Client: A tyrosine sits on a strand running through this site, with isoleucines close by and acidic residues around the edges. The target is a nucleotidyltransferase domain-containing protein from Phaeodactylibacter, and the binder is a nanobody, numbered sequentially rather than by an antibody scheme.

Target sequence: MERVEFNGIPERVKAKVAEVDAEARVILFGSRARGDHKSDSDWDFLIITRQKVSPSIYNKIGALLYDIELDAEQIISYIIENEDTWHKYQESELYKYVKEEGIEVFVSKAA

Starting nanobody: EVQLVESGGGVVQPGGSLRLSCVASRIPYGIYSMAWYRQTPGNQRDWLATISSRGLTRYADSVKGRFTVSRDNAKNTVYLQMNSLRPEDTALYYCRDNLFRYWGQGTLVTVSS

Predicted structure:
């Protein structure tokens, strides 16, 4: 998984996710990661958390990312998993897309 | 795995309205971005509208002001309200799950002049 310091939407997503789980990994994938996106393309993220994946964490993260959507007028799509539950998708096309094109979002001084 | 079923298509006169529905099942968690597309024979699918998990919407210029996308998260349903329909809106209409990239089978809309 390539790690790249981001400026813009991915950095904002990472920062907001970190408010809920400072150790969470945020992986950008899809056309924005490949670089073949259009201006109206979604921003696709996989969020790996150590917290219990539940409606509560989806509500917390969802509300924070929606603020970014409204401010930037950009659509953000995401799935939240634990490392163990993410491996359950290993036979899926989604898992393949993330493995082939995923870029881990890194923000300087996020720690 | 996610399954998407479109409905609500039919035959309507120019200037008329239709409301399409897309029911999603087997969604693993939460609610995520859904989109509407349409396709005429021999052409690629054209994007029409997207709605984010919490309701942010975007529209193609060709339908802005005439079409409205909405969602009912309790029913896992996304809607496309189509007003002021024109003959060029005749197409097979699809919903799409933007994260897992699954497509429905489509619902036909015919606008007869």
């Amino acid at each position: 998984m390539e790690r790249v310091e981001f400026n813009g939407i991915p950095e904002r997503v990472k920062a907001k996710v970190a408010e809920v789980d400072a150790e969470a990994r945020v992986i950008l994938f899809g056309s924005r990661a490949r670089g073949d996106h259009k201006s109206d393309s979604d921003w696709d993220f996989l969020i790996i958390t150590r917290q219990k994946v539940s409606p509560s964490i989806y509500n917390k993260i969802g509300a924070l990312l929606y603020d970014i959507e409204l401010d930037a007028e950009q659509i953000i799509s995401y799935i939240i998993e634990n490392e163990d539950t993410w491996h359950k998708y290993q036979e899926s096309e989604l898992y393949k897309y993330v493995k082939e094109e995923g870029i881990e979002v890194f923000v300087s001084k996020a720690a | 795995e996610v399954q998407l079923v479109e409905s609500g298509g039919g035959v309507v006169q120019p200037g008329g309205s239709l409301r399409l529905s897309c029911v999603a099942s087997r969604i693993p968690y939460g609610i995520y971005s859904m989109a509407w597309y349409r396709q005429t024979p021999g052409n690629q699918r054209d994007w029409l509208a997207t709605i984010s998990s919490r309701g942010l919407t975007r529209y193609a210029d060709s339908v802005k002001g005439r079409f409205t996308v909405s969602r009912d998260n309790a029913k896992n349903t996304v809607y496309l309200q189509m007003n002021s329909l024109r003959p060029e809106d005749t197409a097979l209409y699809y919903c799409r799950d933007n994260l897992f990239r699954y497509w429905g089978q489509g619902t036909l809309v015919t606008v007869s002049s």

Consultant: That is the target's Tyr78. The nanobody's CDR3 lies against it and its neighbours, CDR2 meets Ile75 and the helix carrying Tyr66 and Glu69, and CDR1 reaches Tyr58. All structures and binding effects here are computed, not measured. Each design is compared with the template, the best one so far.

Client: What does Y32F/S52Y/R58T do?

Consultant: It comes out far behind in the prediction, with no reliable pose. In the template, binder Ser52 hydrogen-bonds to target Glu69, Arg58 rests on target Asp40 and Ile75, and Tyr32 only grazes target Tyr78. Tyrosine may be too bulky at 52, but the three effects cannot be separated.

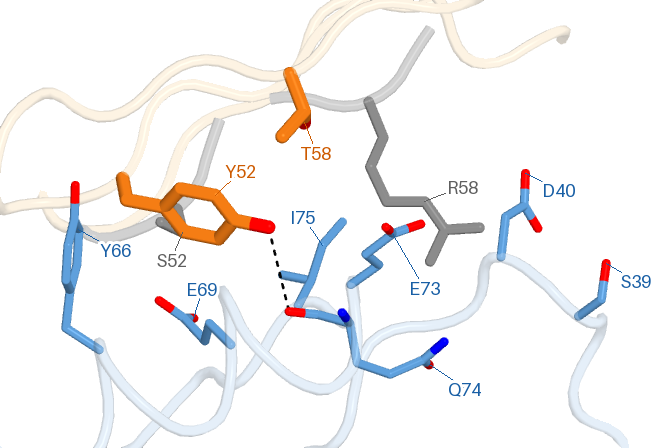
S52Y and R58T near target Asp40, Glu69 and Ile75, with old side chains gray, new ones orange and target residues blue. Throughout, dashed lines are the polar contacts of just the one model drawn; the description keeps to bonds found in a majority of the models.

Client: And R54V?

Consultant: Predicted affinity falls sharply, and no clear complex emerges. Binder Arg54 lies across Gly62, Ala63 and Tyr66 of the target helix. A short, branched valine probably cannot cover that stretch.

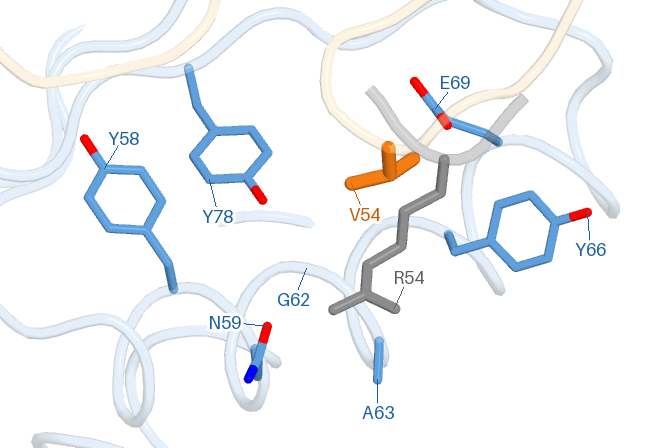
R54V beside target Gly62, Ala63 and Tyr66.

Client: What about S52Q?

Consultant: It is a much poorer predicted binder, without a dependable pose. Binder Ser52 fits against target Ile75 while bonding to Glu69. Glutamine can hydrogen-bond too, so its extra length is the likelier problem.

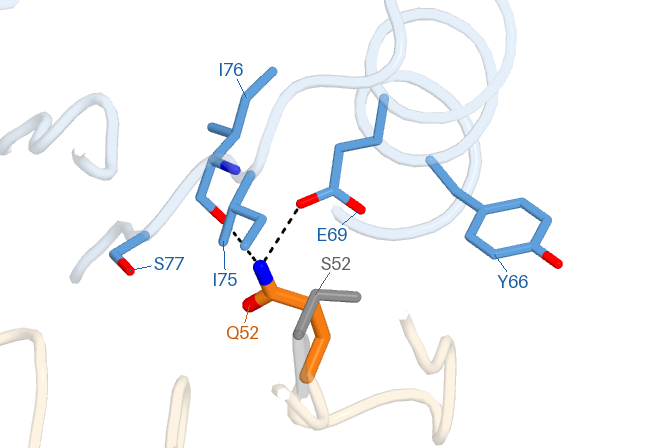
S52Q with target Glu69 and Ile75.

Client: How does Y32N fare?

Consultant: Computed binding goes up greatly, and this becomes the template. Where tyrosine hardly made contact, binder Asn32 sits against target Ser77 and hydrogen-bonds to the backbone of Tyr78. A short amide seems well suited to the polar backbone of this strand. Binder Leu56 also picks up target Gln74.

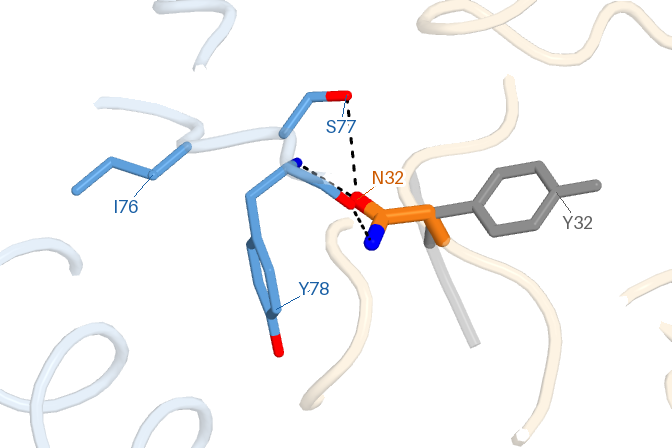
Y32N beside target Ile76, Ser77 and Tyr78.

Client: What happens with G30P/L99I/Y102L?

Consultant: Predicted binding is essentially unchanged, so the template stays. Binder positions 30 and 102 make no lasting contact before or after. Ile99 keeps target Ser77 and Ile79, trading Phe29 for Tyr78 and Leu94, and binder Ser33 gains a hydrogen bond to Ser77. A similar-sized hydrophobic residue appears tolerable at 99.

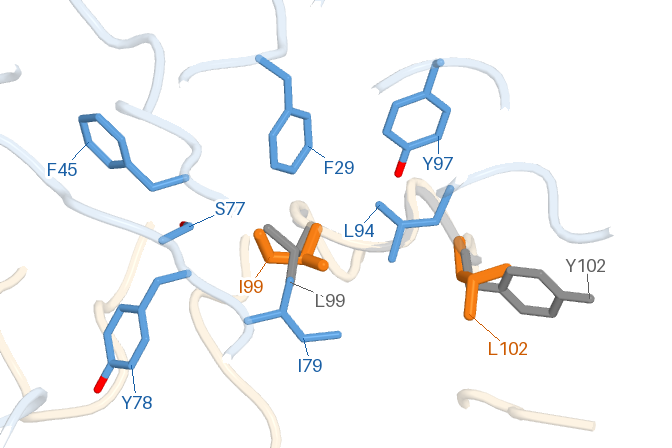
L99I and Y102L with target Phe29, Ile79, Leu94 and Tyr97.

Client: And Y29R/G30P/S33T?

Consultant: It comes out ahead in the prediction, and all three mutations are carried forward. Binder Tyr29 touched only target Tyr58. Arg29 lies along Val53, Tyr58 and Ile79, bonds to the Ile80 backbone and forms a salt bridge with Glu81. Binder Pro30 now meets target Tyr58, while Thr33 touches target Ile75 and bonds to Ser77, where serine bonded to Asp42. Binder Ser53 gains a hydrogen bond to target Tyr78, though Leu56 and Asn98 lose some packing. No single mutation can claim the credit.

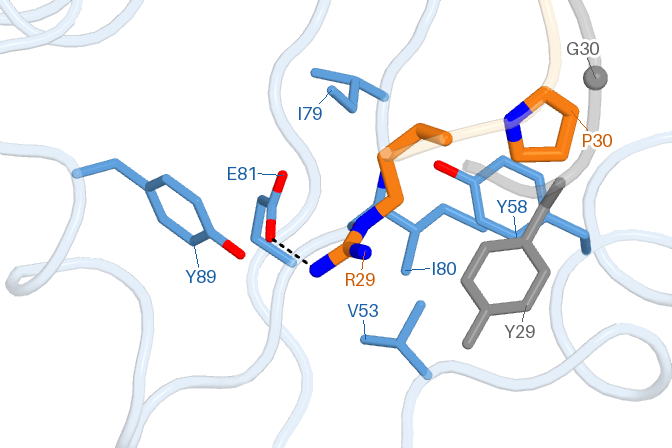
Y29R and G30P near target Val53, Tyr58 and Glu81, with the old binder laid onto the new pose.

Client: What does L99A do?

Consultant: It is predicted to weaken binding greatly. Binder Leu99 touches target Phe29, Asp44, Ser77, Tyr78 and Ile79, and alanine keeps only Ile79. A methyl group probably leaves this largely hydrophobic patch underfilled.

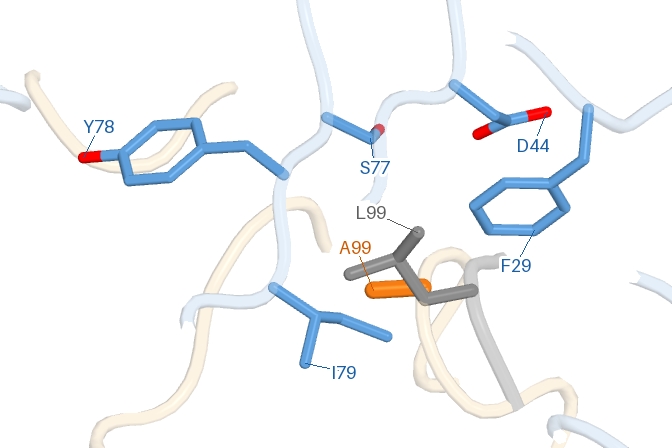
L99A among target Phe29, Ser77, Tyr78 and Ile79.

Client: How about P30A/N32R/G55N?

Consultant: Computed binding drops steeply, and no convincing pose is found. The design replaces binder Pro30 on target Tyr58, Asn32 at the Tyr78 backbone, and Gly55, which just brushes target Tyr66. A long arginine could crowd the strand, though any of the three may contribute.

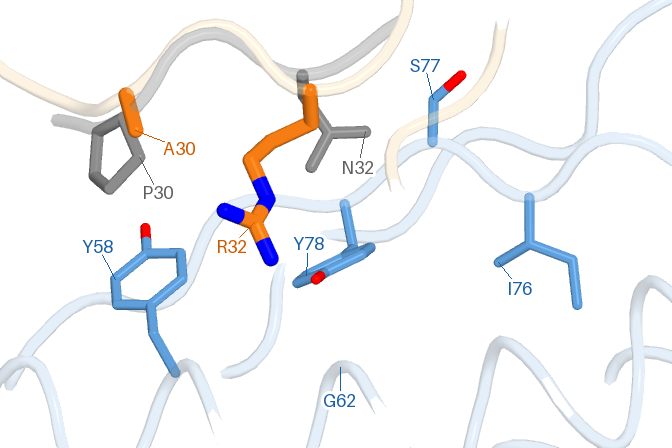
N32R and P30A near target Tyr58, Ser77 and Tyr78, with the variant laid onto the template's pose.

Client: And R29L/S53H/L56S?

Consultant: This is a far poorer predicted binder, and its placement is uncertain. It removes binder Arg29's salt bridge to target Glu81, Ser53's hydroxyl that bonds to target Tyr78, and Leu56's bulk against target Glu69 and Ile75. Which loss matters most is unresolved.

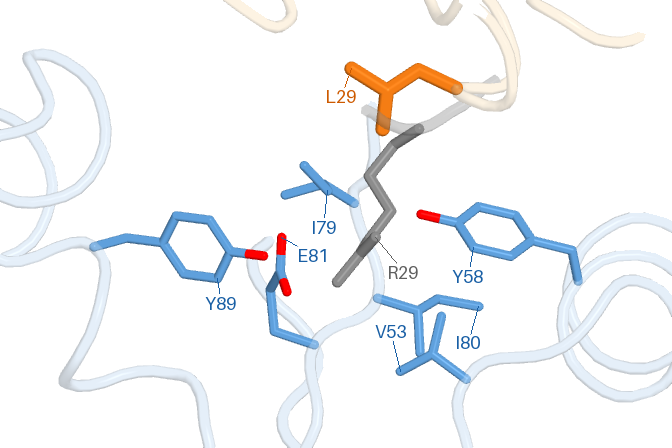
R29L near target Val53, Ile79 and Glu81, with the variant laid onto the template's pose.

Client: What about S52R?

Consultant: Predicted affinity falls a long way, with no trustworthy pose. Arginine might in principle pair with target Glu69, serine's hydrogen-bond partner. But every larger residue tried at binder position 52 fares badly, which suggests there is little room beside target Ile75.

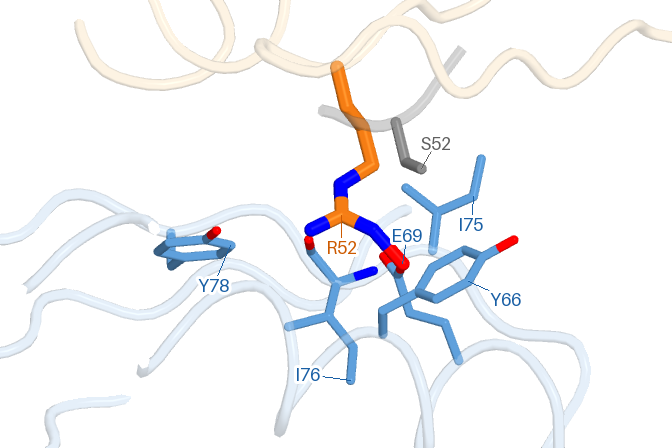
S52R with target Tyr66, Glu69 and Ile75.

Client: How does N32L compare?

Consultant: It comes out far behind in the prediction. Leucine is close to asparagine in size, but its side chain cannot hydrogen-bond. It leaves target Ser77 and Tyr78 for Tyr58 and Ile79, and binder Arg29 loses target Val53 and its bond to Ile80. Polarity at 32 seems to help position the loop.

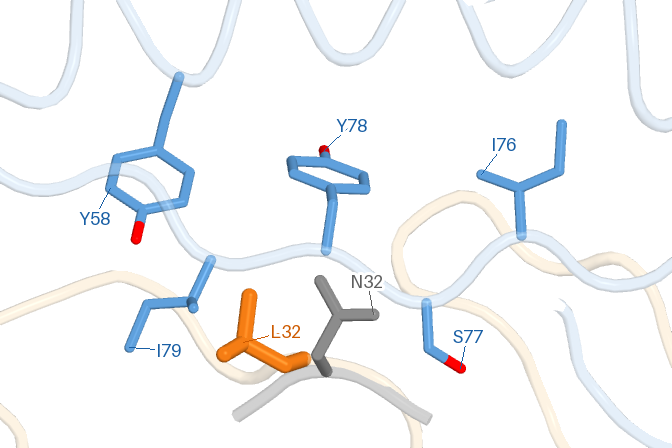
N32L near target Tyr58, Tyr78 and Ile79.

Client: And N98D?

Consultant: Computed binding holds about level, and the mutation is not kept. Binder Asn98's hydrogen bond to target Asp42 gives way to two neighbouring negative charges, and binder Arg29 loses its bond to target Ile80. That looks unfavourable, so the contacts do not explain the tolerance.

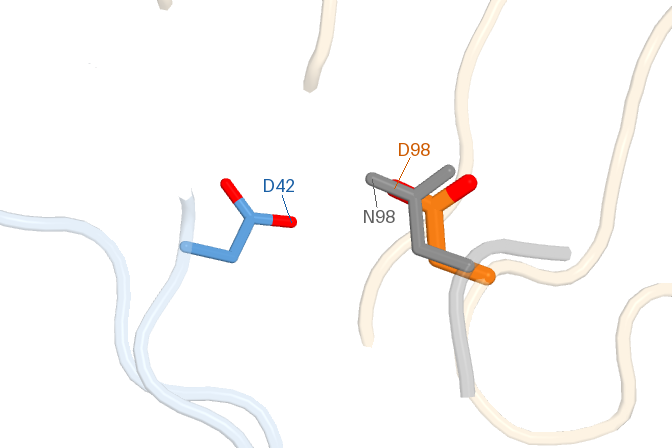
N98D beside target Asp42.

Client: What does R58P do?

Consultant: It is predicted to strengthen binding and becomes the template. Binder Arg58 touched target Glu73 and Ile75 and bonded to the Glu73 backbone, whereas proline keeps only Ile75. Binder Pro28 and Phe100 gain target Tyr89, and Asn98 settles against target Asp42, while Arg29 and Arg54 lose hydrogen bonds to the target backbone. Proline's rigid ring may seat the nanobody a little differently, but the contacts give no clear reason for the gain.

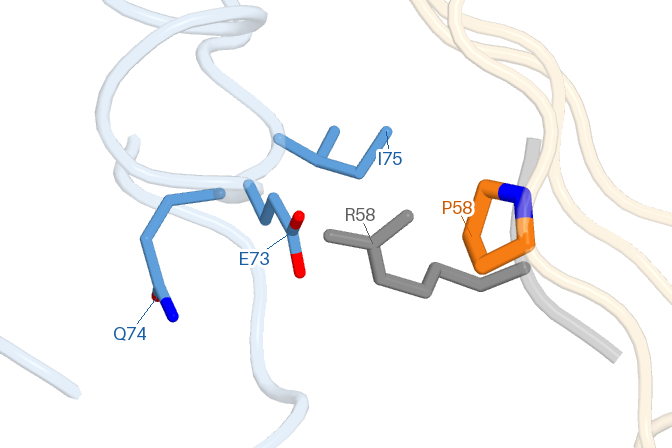
R58P beside target Glu73, Gln74 and Ile75.

Client: What about N32H?

Consultant: Predicted affinity falls markedly. Histidine keeps asparagine's contacts with target Ser77 and Tyr78, including the backbone hydrogen bond. However, binder Pro28 loses target Tyr89, and Arg29 loses target Val53 and Tyr58. The bond alone is apparently not enough, and the larger ring may displace the rest of CDR1.

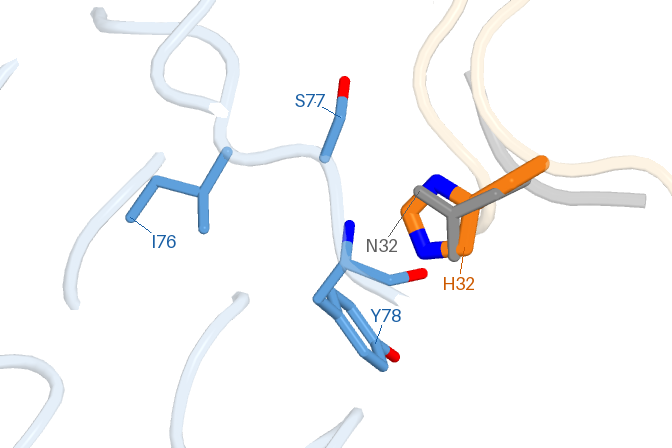
N32H with target Ile76, Ser77 and Tyr78.

Client: And N32Q?

Consultant: It is a much poorer predicted binder. Glutamine still touches target Tyr78 but loses the backbone bond and Ser77. Binder Arg29, Leu99 and Phe100 also lose target Val53, Tyr78 and Tyr89, respectively. One extra methylene seems to put the amide out of position.

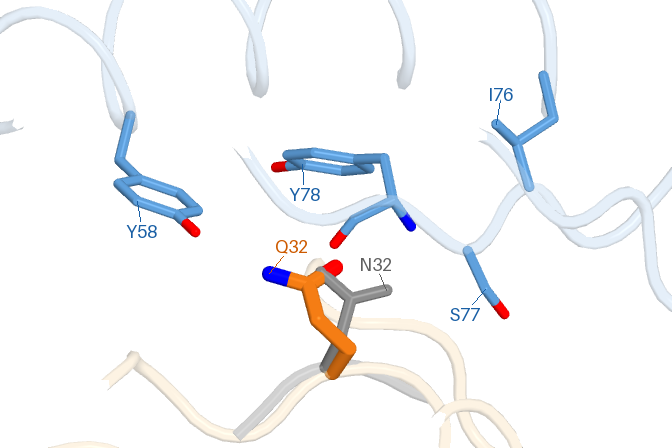
N32Q near target Tyr58, Ser77 and Tyr78.

Client: How does G55I fare?

Consultant: Computed binding goes down heavily, leaving no well-defined pose. Binder Gly55 scarcely meets target Tyr66, so lost contacts explain little. The CDR2 turn may need glycine's backbone freedom, or there may be no space for a side chain. Either would fit the earlier design containing G55N.

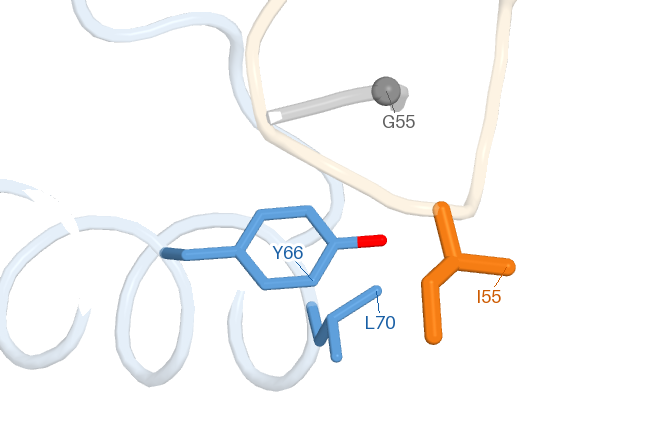
G55I near target Tyr66 and Leu70, with the variant laid onto the template's pose.

Client: What happens with N32Y?

Consultant: Restoring the original tyrosine is predicted to weaken binding greatly. It touches only target Ile79, giving up Ser77 and Tyr78. Binder Arg29 and Pro30 both come off target Tyr58, and Arg29 also leaves Val53. As with histidine, a ring here appears to unseat the loop.

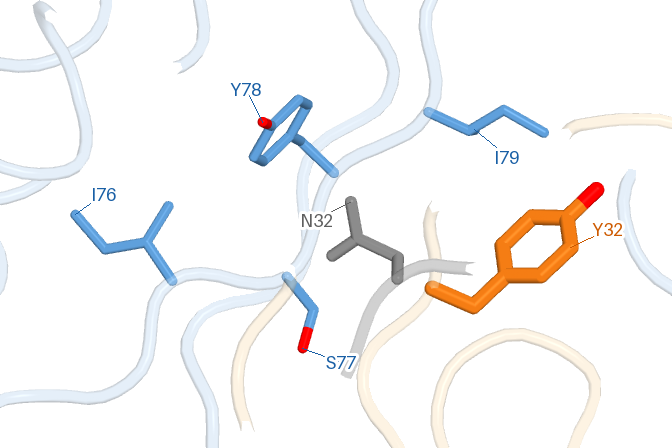
N32Y beside target Ser77, Tyr78 and Ile79.

Client: And R29L alone?

Consultant: It comes out far behind in the prediction. Leucine keeps target Ile79 but loses Val53, Tyr58 and the salt bridge to Glu81. Binder Asn32 also loses target Ser77, and Phe100 loses target Tyr89. Arginine probably suits this spot because its long stem covers hydrophobic surface while its charged tip reaches the acid.

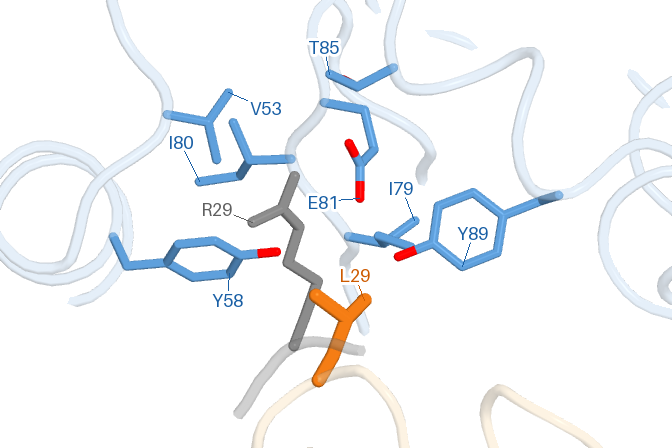
R29L among target Val53, Tyr58, Ile79 and Glu81.

Client: Which design is best overall?

Consultant: The one carrying Y29R/G30P/Y32N/S33T/R58P. It is a far better predicted binder than the starting nanobody, and its interface is modelled with confidence.

Final sequence: EVQLVESGGGVVQPGGSLRLSCVASRIPRPINTMAWYRQTPGNQRDWLATISSRGLTPYADSVKGRFTVSRDNAKNTVYLQMNSLRPEDTALYYCRDNLFRYWGQGTLVTVSS

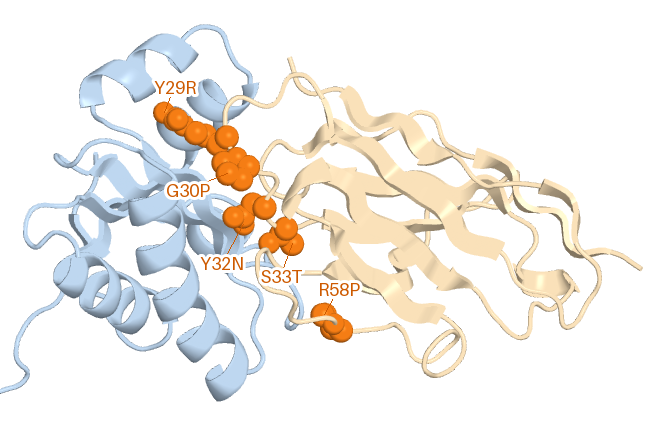
The final complex, with the target pale blue, the binder pale orange and side chains that differ from the start as orange spheres.

Client: So what does this target want from a binder?

Consultant: The predictions favor close coverage of the target stretch from Ile75 to Glu81. In CDR1, that means a short polar asparagine at 32 for the Tyr78 backbone and a long, positive arginine at 29 for Tyr58 and Glu81. Pro30 and Thr33 accompany them, though their separate worth is untested.

In CDR2, they favor a small serine at 52 by target Glu69, a long arginine at 54 along the target helix, glycine at 55 and proline at 58 on target Ile75. In CDR3, they favor a leucine-sized hydrophobic residue at 99 against target Phe29 and Ile79, while position 98 accepts asparagine or aspartate.

The changes they disfavor are enlarging binder positions 52 or 55, shortening 29, 54 or 99, and putting anything longer, aromatic or purely hydrophobic at 32.